# Mutating a nanobody against a HigA family antitoxin

The target was a bacterial HigA family addiction module antitoxin.

Target sequence: MSMYNPPHPGQFIKEVYLEELGISEREVAHKLKVAPSTFHRLVAGKISLTPEMALRLSKTLGRTPES

Starting nanobody, numbered sequentially: QVQLVESGGGLVQAGGSLRLSCAVSGRLFRAMFVGWFRQAPGKEREFVAGINPSGSTTYVADSAKGRFTISRDNAKNSVYLQMDSLKPEDTALYYCAAILFPVPGTYYDEKYYAYWGQGTQVTVSS

Backbone model:
């Protein structure tokens, strides 16, 4: 819960793909099949994380090999 | 990829105790909300207990309050469900499940859990 109490979850999402998985924002957007600009706005806190997108992110990032 | 493996199920007499374990692969474990669900024969799967990534906040369904305790050990990549004062009504297949990016208010709802174990059977005899 402390990890989900920041002003927006975008920083946490970024920490996962960059630091835990070692992949770029662009690569994540590609794997999700969303526009890079849309994903950028999500991680920057400009748009809200919906439950549906959170589930998609979880499935996508949970399948990516850790580095 | 993320994998969850439950263990610790079995046959126990009413009033007894069991400790279920959920081993979660990978470094993403420390960021996950983990929940336990159960499904008794002929019933819908229901939330039992959940724990946030740090372990500072736990949730226990009303049917299990005072009897079940959830905990986690991030060094062992494991979550535990301590089940005390077991009743025949607790007989069910118990599943461990996880959410990497929980959104407030979603942890009771199985449809938002991305990762699931295969379940471990708990049978409580009278």

All structures and binding outcomes here came from computed predictions rather than measurements.

## Trial 1: Ala114Tyr

Ala114, in the nanobody's CDR3, rested against the target's Ser58. With tyrosine there, the design was predicted to bind worse than the starting sequence, and it had no reliable placement on the target. The ring probably needed more room than this spot beside the helix offered.

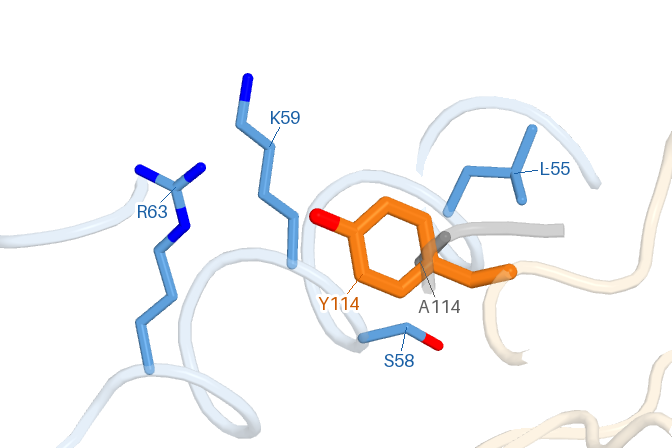
Ala114Tyr near Leu55, Ser58, Lys59 and Arg63, with the old side chain gray, the new one orange and target residues blue. Each close-up shows one of several predicted models, with close polar atoms joined by dashes; the description keeps to bonds found in a majority of the models.

## Trial 2: Met32Leu + Asp109Asn

Neither Met32 in CDR1 nor Asp109 in CDR3 touched the target consistently. Together the mutations gave a predicted gain, and this design became the current lead.

The new residues made no lasting contact either. The nanobody's Tyr115 gained a hydrogen bond to the backbone of target Arg63, while CDR1 lost several polar contacts, including Arg27's salt bridge to target Glu20. The effect was presumably indirect, and neither mutation could be credited alone.

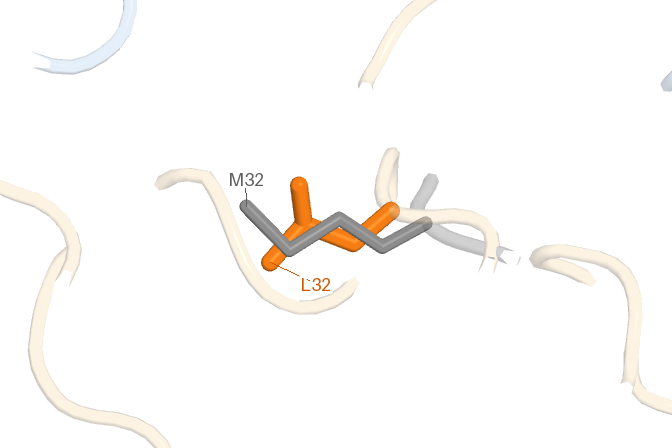
Met32Leu, with no target residue near enough to draw.

## Trial 3: Tyr112Gly

Tyr112 in CDR3 lay against the target's Pro51. Glycine was computed to be strongly unfavorable, leaving no trustworthy model of the complex. Aromatic rings stack well on proline, and removing this one likely cost an anchor while loosening the loop.

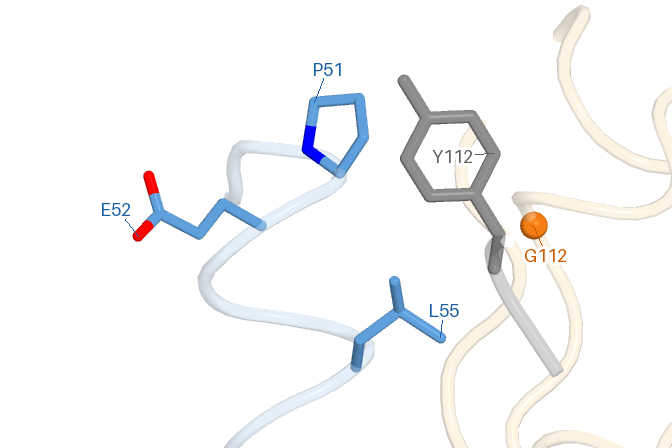
Tyr112Gly beside target Pro51, Glu52 and Leu55.

## Trial 4: Arg27Asn + Lys111Trp

Arg27 in CDR1 hydrogen-bonded to the backbone of target Glu20 and packed against Glu66, while Lys111 in CDR3 only grazed target Leu55. The pair scored far below the current lead, and its binding position was uncertain. Losing a long, positive side chain among glutamates could explain this, as could the tryptophan's bulk.

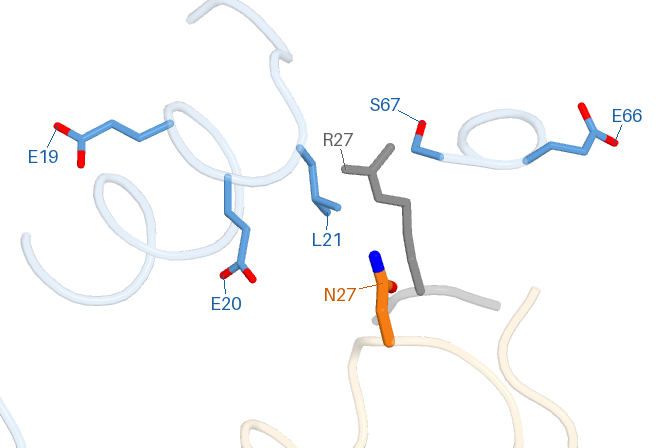
Arg27Asn near target Glu19, Glu20, Leu21, Glu66 and Ser67.

## Trial 5: Leu100Tyr

Leu100 in CDR3 packed against the target's Ser58 and hydrogen-bonded to it through its own backbone. Tyrosine brought a large predicted loss.

It kept both interactions and reached target Leu61, but the nanobody's Gln1, Val2 and Arg27 lost contacts with target Arg63, Gly62 and Glu20, respectively. The ring may have fitted only by displacing the neighboring edge of the interface.

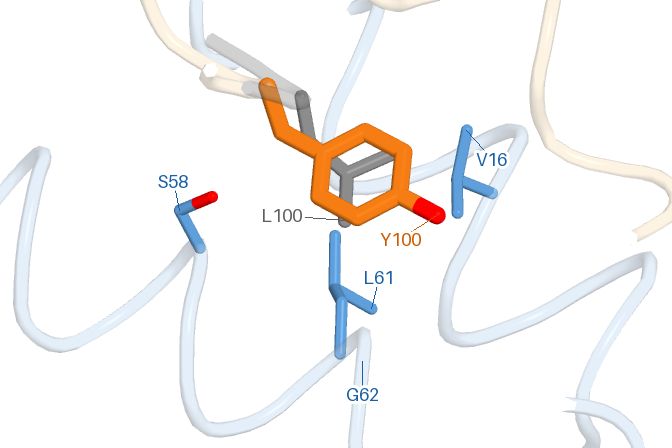
Leu100Tyr with target Val16, Ser58, Leu61 and Gly62.

## Trial 6: Ser54Met + Phe101Trp

Ser54 in CDR2 had no regular partner, whereas Phe101 in CDR3 sat in a hydrophobic pocket formed by the target's Phe12, Ile13, Val16, Leu57 and Leu61. The double mutant was predicted to bind worse than the current lead.

Met54 still made no consistent contact. Trp101 picked up target Pro9 and Leu49 but left Val16, suggesting that the larger ring sat differently, although the two mutations could not be separated here.

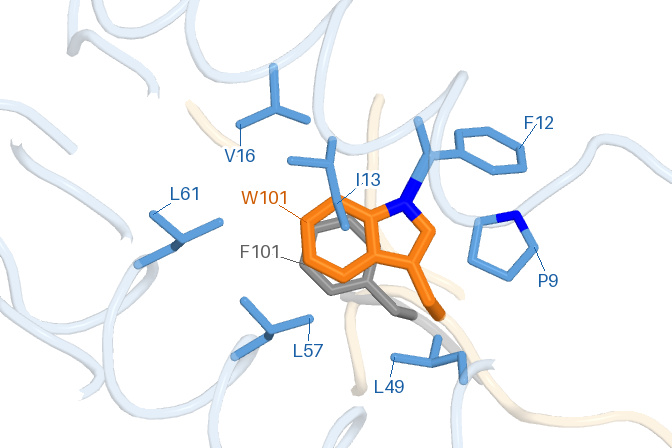
Phe101Trp among target Pro9, Phe12, Ile13, Val16, Leu49, Leu57 and Leu61.

## Trial 7: Tyr112Arg + Ala114Val

In CDR3, Tyr112 covered target Pro51, and Ala114 touched target Ser58 and Lys59. Replacing both was computed to be highly unfavorable, and no dependable complex emerged. Either the missing ring or a branched side chain crowding the helix could have been responsible.

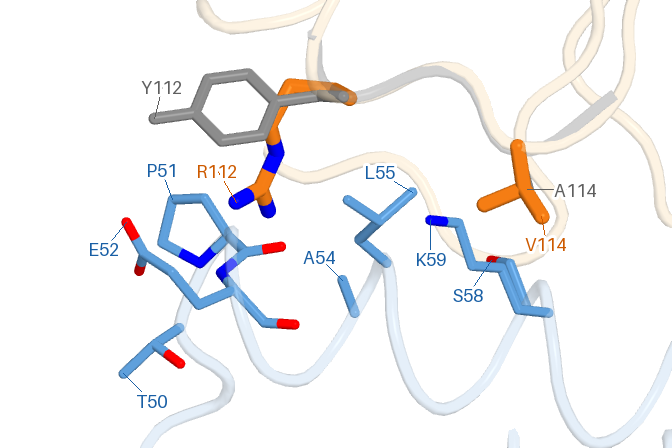
Tyr112Arg + Ala114Val overlaid on the earlier design's pose, near target Pro51, Leu55, Ser58 and Lys59.

## Trial 8: Gly26Trp

Gly26 in CDR1 had no persistent contact with the target. The tryptophan variant scored below the current lead.

Trp26 packed against target Gly62, but the nanobody's Gln1 and Tyr115 both lost contacts with target Arg63. A side chain here may have disturbed a loop shape that depended on glycine.

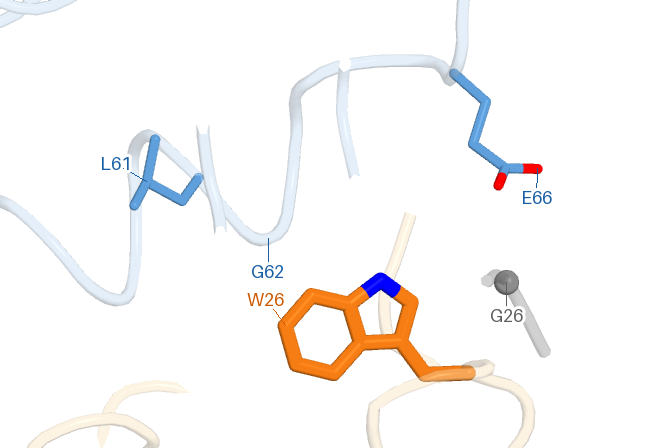
Gly26Trp near target Leu61, Gly62 and Glu66.

## Trial 9: Pro53Ser + Tyr112Gln

Pro53 in CDR2 just brushed target Phe12, and Tyr112 in CDR3 leaned on target Pro51. This combination was predicted to bind much worse and could not be placed with confidence. Glutamine lacks tyrosine's flat face, a plausible cause, though freeing CDR2 from its proline may also have mattered.

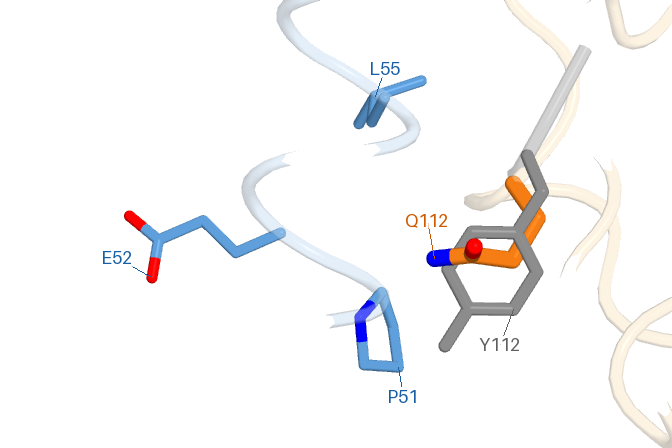
Tyr112Gln beside target Pro51, Glu52 and Leu55.

## Trial 10: Ile99Thr

Ile99 in CDR3 made only glancing contact with the target's Leu55 and Ser58. Threonine was computed to be favorable and joined Leu32 and Asn109 in the current lead.

Thr99 hydrogen-bonded to target Ser58, so a hydroxyl seemed to suit this polar neighbor better than a hydrocarbon did. The nanobody's Gln1 and Arg27 also gained backbone hydrogen bonds with target Ser67. Gln1 bonded to the backbone of target Arg63 as Tyr115 let go of it.

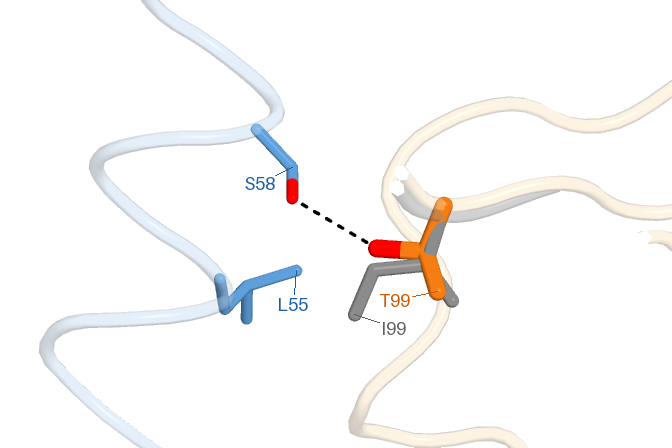
Ile99Thr next to target Leu55 and Ser58.

## Trial 11: Tyr112Leu

The nanobody's Tyr112 still rested on target Pro51. Changing it to leucine produced a large predicted loss.

Leu112 did touch the proline, but the nanobody's Thr106 no longer did, and Val103 lost target Leu49. Hydrophobicity alone was apparently insufficient, and the tyrosine may also have supported the surrounding stretch of CDR3.

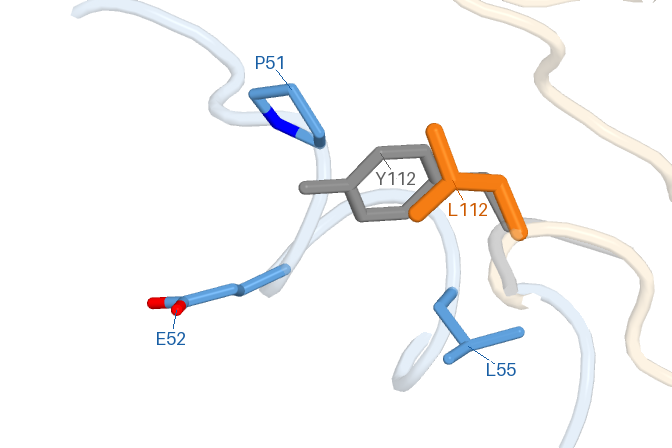
Tyr112Leu with target Pro51, Glu52 and Leu55.

## Trial 12: Phe101Arg

The nanobody's Phe101 filled the hydrophobic pocket, and its backbone now hydrogen-bonded to target Ser58. Arginine scored far below the current lead, with no convincing bound arrangement. Burying a charge among nonpolar side chains would be costly, which was the likely reason.

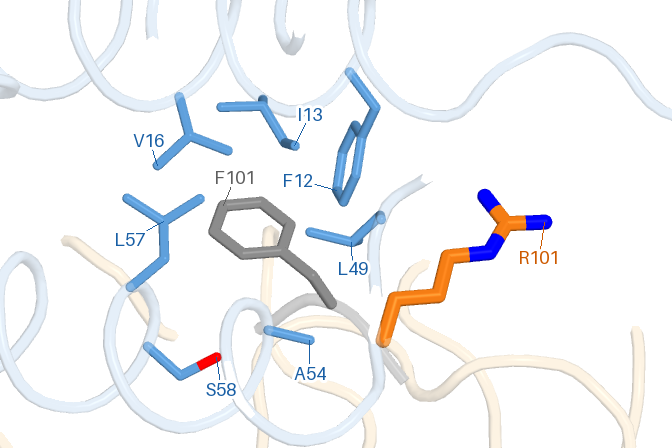
Phe101Arg overlaid on the earlier design's pose, among target Phe12, Ile13, Val16 and Leu57.

## Trial 13: Gly26Ala

In the current lead, Gly26 of CDR1 lay at the fringe of target Ser67. The alanine variant was predicted to bind worse.

Ala26 found no stable partner, and hydrogen bonds from the nanobody's Arg27 to target Ser67 and from Gln1 to target Arg63 disappeared. Since both a methyl group and an indole had been unfavorable, glycine's backbone freedom probably mattered.

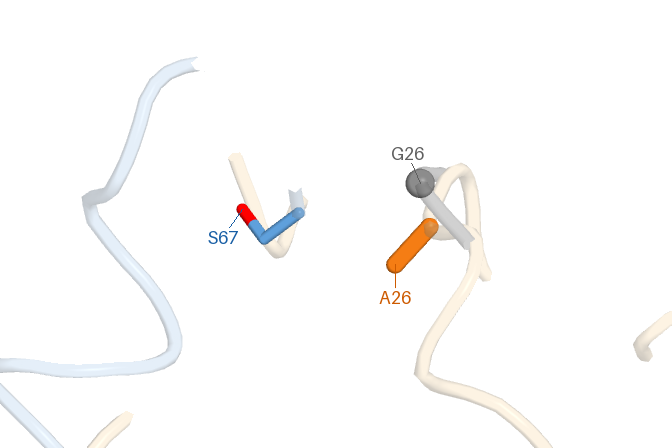
Gly26Ala near target Ser67.

## Trial 14: Leu28Phe + Ala114Phe

Leu28 in CDR1 packed against target Leu21 and Ser67, and Ala114 in CDR3 against target Ser58 and Lys59. Two phenylalanines were computed to be very unfavorable, and the model settled on no clear binding position. Crowding at 114 would match the earlier tyrosine result, but Phe28's share remained unknown.

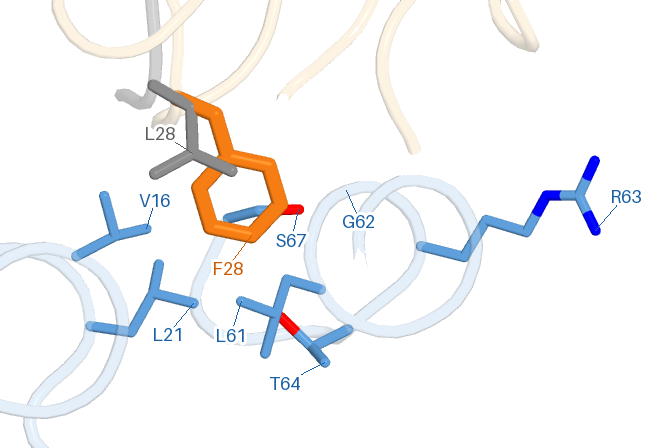
Leu28Phe overlaid on the earlier design's pose, near target Val16, Leu21, Leu61 and Ser67.

## Trial 15: Phe101Trp

This trial changed only the nanobody's Phe101, which touched target Phe12, Ile13, Val16, Leu57 and Leu61. The predicted loss against the current lead was large.

Trp101 again reached target Pro9 and Leu49, but gave up Ile13, Val16 and the backbone hydrogen bond to Ser58. The pocket appeared to be sized for a phenyl ring, with the indole unable to seat in the same way.

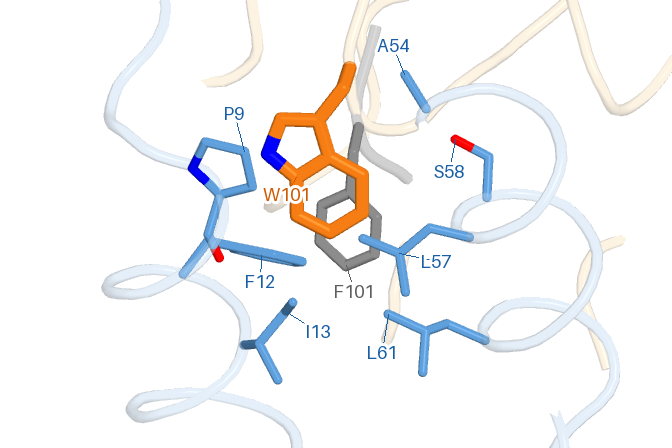
Phe101Trp with target Pro9, Phe12, Ile13, Leu57 and Leu61.

## Trial 16: Phe101Tyr + Val103Asn

In CDR3, Phe101 occupied the pocket while Val103 packed against target Leu49 and Pro51. The pair scored below the current lead.

Tyr101 touched only target Pro9 and Phe12. Asn103 kept Pro51 and traded packing on Leu49 for a hydrogen bond to its backbone. The tyrosine's hydroxyl may have resisted burial, though both mutations added polarity to a nonpolar surface.

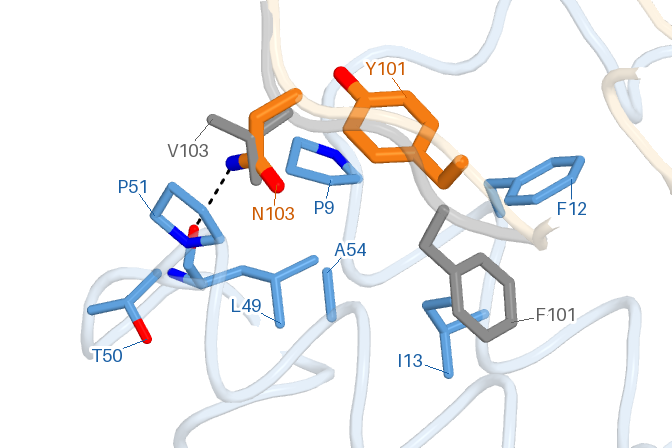
Phe101Tyr + Val103Asn near target Pro9, Phe12, Ile13, Leu49 and Pro51.

## Trial 17: Tyr112Gly + Ala114Asp

These mutations replaced the nanobody's ring on target Pro51 and its methyl group against target Ser58 and Lys59. The design was predicted to bind far worse, and its placement was unreliable. Gly112 alone had already caused a large predicted loss, so little could be inferred about Asp114, beyond its failure to compensate despite the nearby lysine.

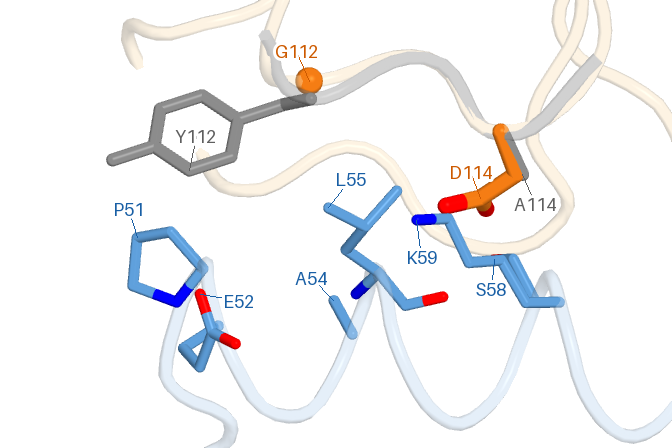
Tyr112Gly + Ala114Asp overlaid on the earlier design's pose, near target Pro51, Ser58 and Lys59.

## Trial 18: Thr99Val + Leu100Phe

In CDR3, Thr99 hydrogen-bonded to target Ser58, and Leu100 packed against target Ser58 and Leu61. The double mutation was computed to be strongly unfavorable.

Val99, lacking the hydroxyl, merely skimmed Ser58. Phe100 extended to target Gly62, while the nanobody's Gln1 and Arg27 lost hydrogen bonds, an edge disturbance resembling that seen with Tyr100. Either mutation could have contributed.

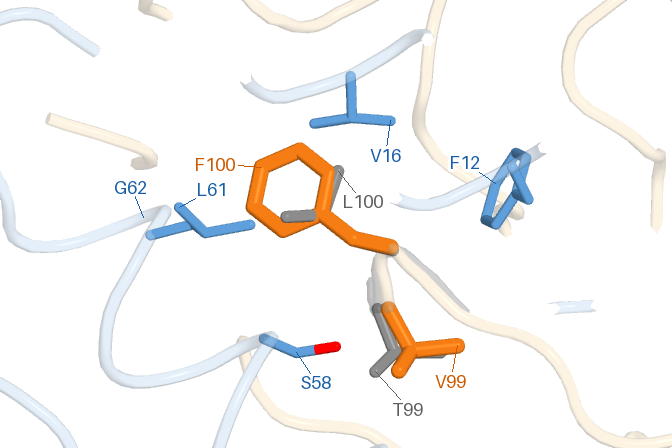
Thr99Val + Leu100Phe near target Phe12, Val16, Ser58, Leu61 and Gly62.

## The final design

The best design came from trial 10 and carried Met32Leu + Ile99Thr + Asp109Asn. It was predicted to bind much better than the starting nanobody, with moderate confidence in the modelled interface.

Final sequence: QVQLVESGGGLVQAGGSLRLSCAVSGRLFRALFVGWFRQAPGKEREFVAGINPSGSTTYVADSAKGRFTISRDNAKNSVYLQMDSLKPEDTALYYCAATLFPVPGTYYNEKYYAYWGQGTQVTVSS

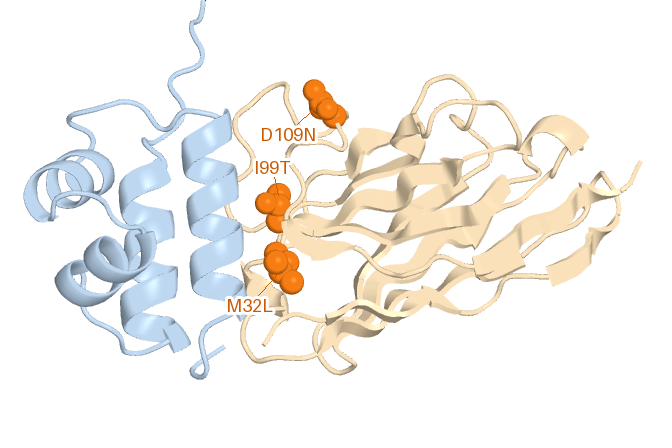
The final complex, with the target pale blue, the nanobody pale orange and the mutated side chains as orange spheres.

## What this target wanted from a binder

The predictions favored an interface carried by CDR3. Phenylalanine at 101 suited the pocket of target Phe12, Ile13, Val16, Leu57 and Leu61, while larger or more polar replacements fared worse. Tyrosine at 112, accompanied by Val103 and Thr106, covered target Pro51, and every design lacking it had a large predicted loss.

Around target Ser58, the models favored a small hydrogen-bonding side chain at 99, leucine rather than an aromatic at 100, and alanine at 114. The nanobody's Gln1, Val2, Arg27 and Tyr115 secured the edge largely through hydrogen bonds to the target's backbone, with glycine preferred at 26. Leu32 and Asn109 were favored as a pair, for reasons the contacts did not reveal.

The changes to avoid were added bulk beside the target's Ser58 helix, a charge in the pocket and removal of the ring on Pro51. Reaching additional target residues often came with a predicted loss when established contacts slipped.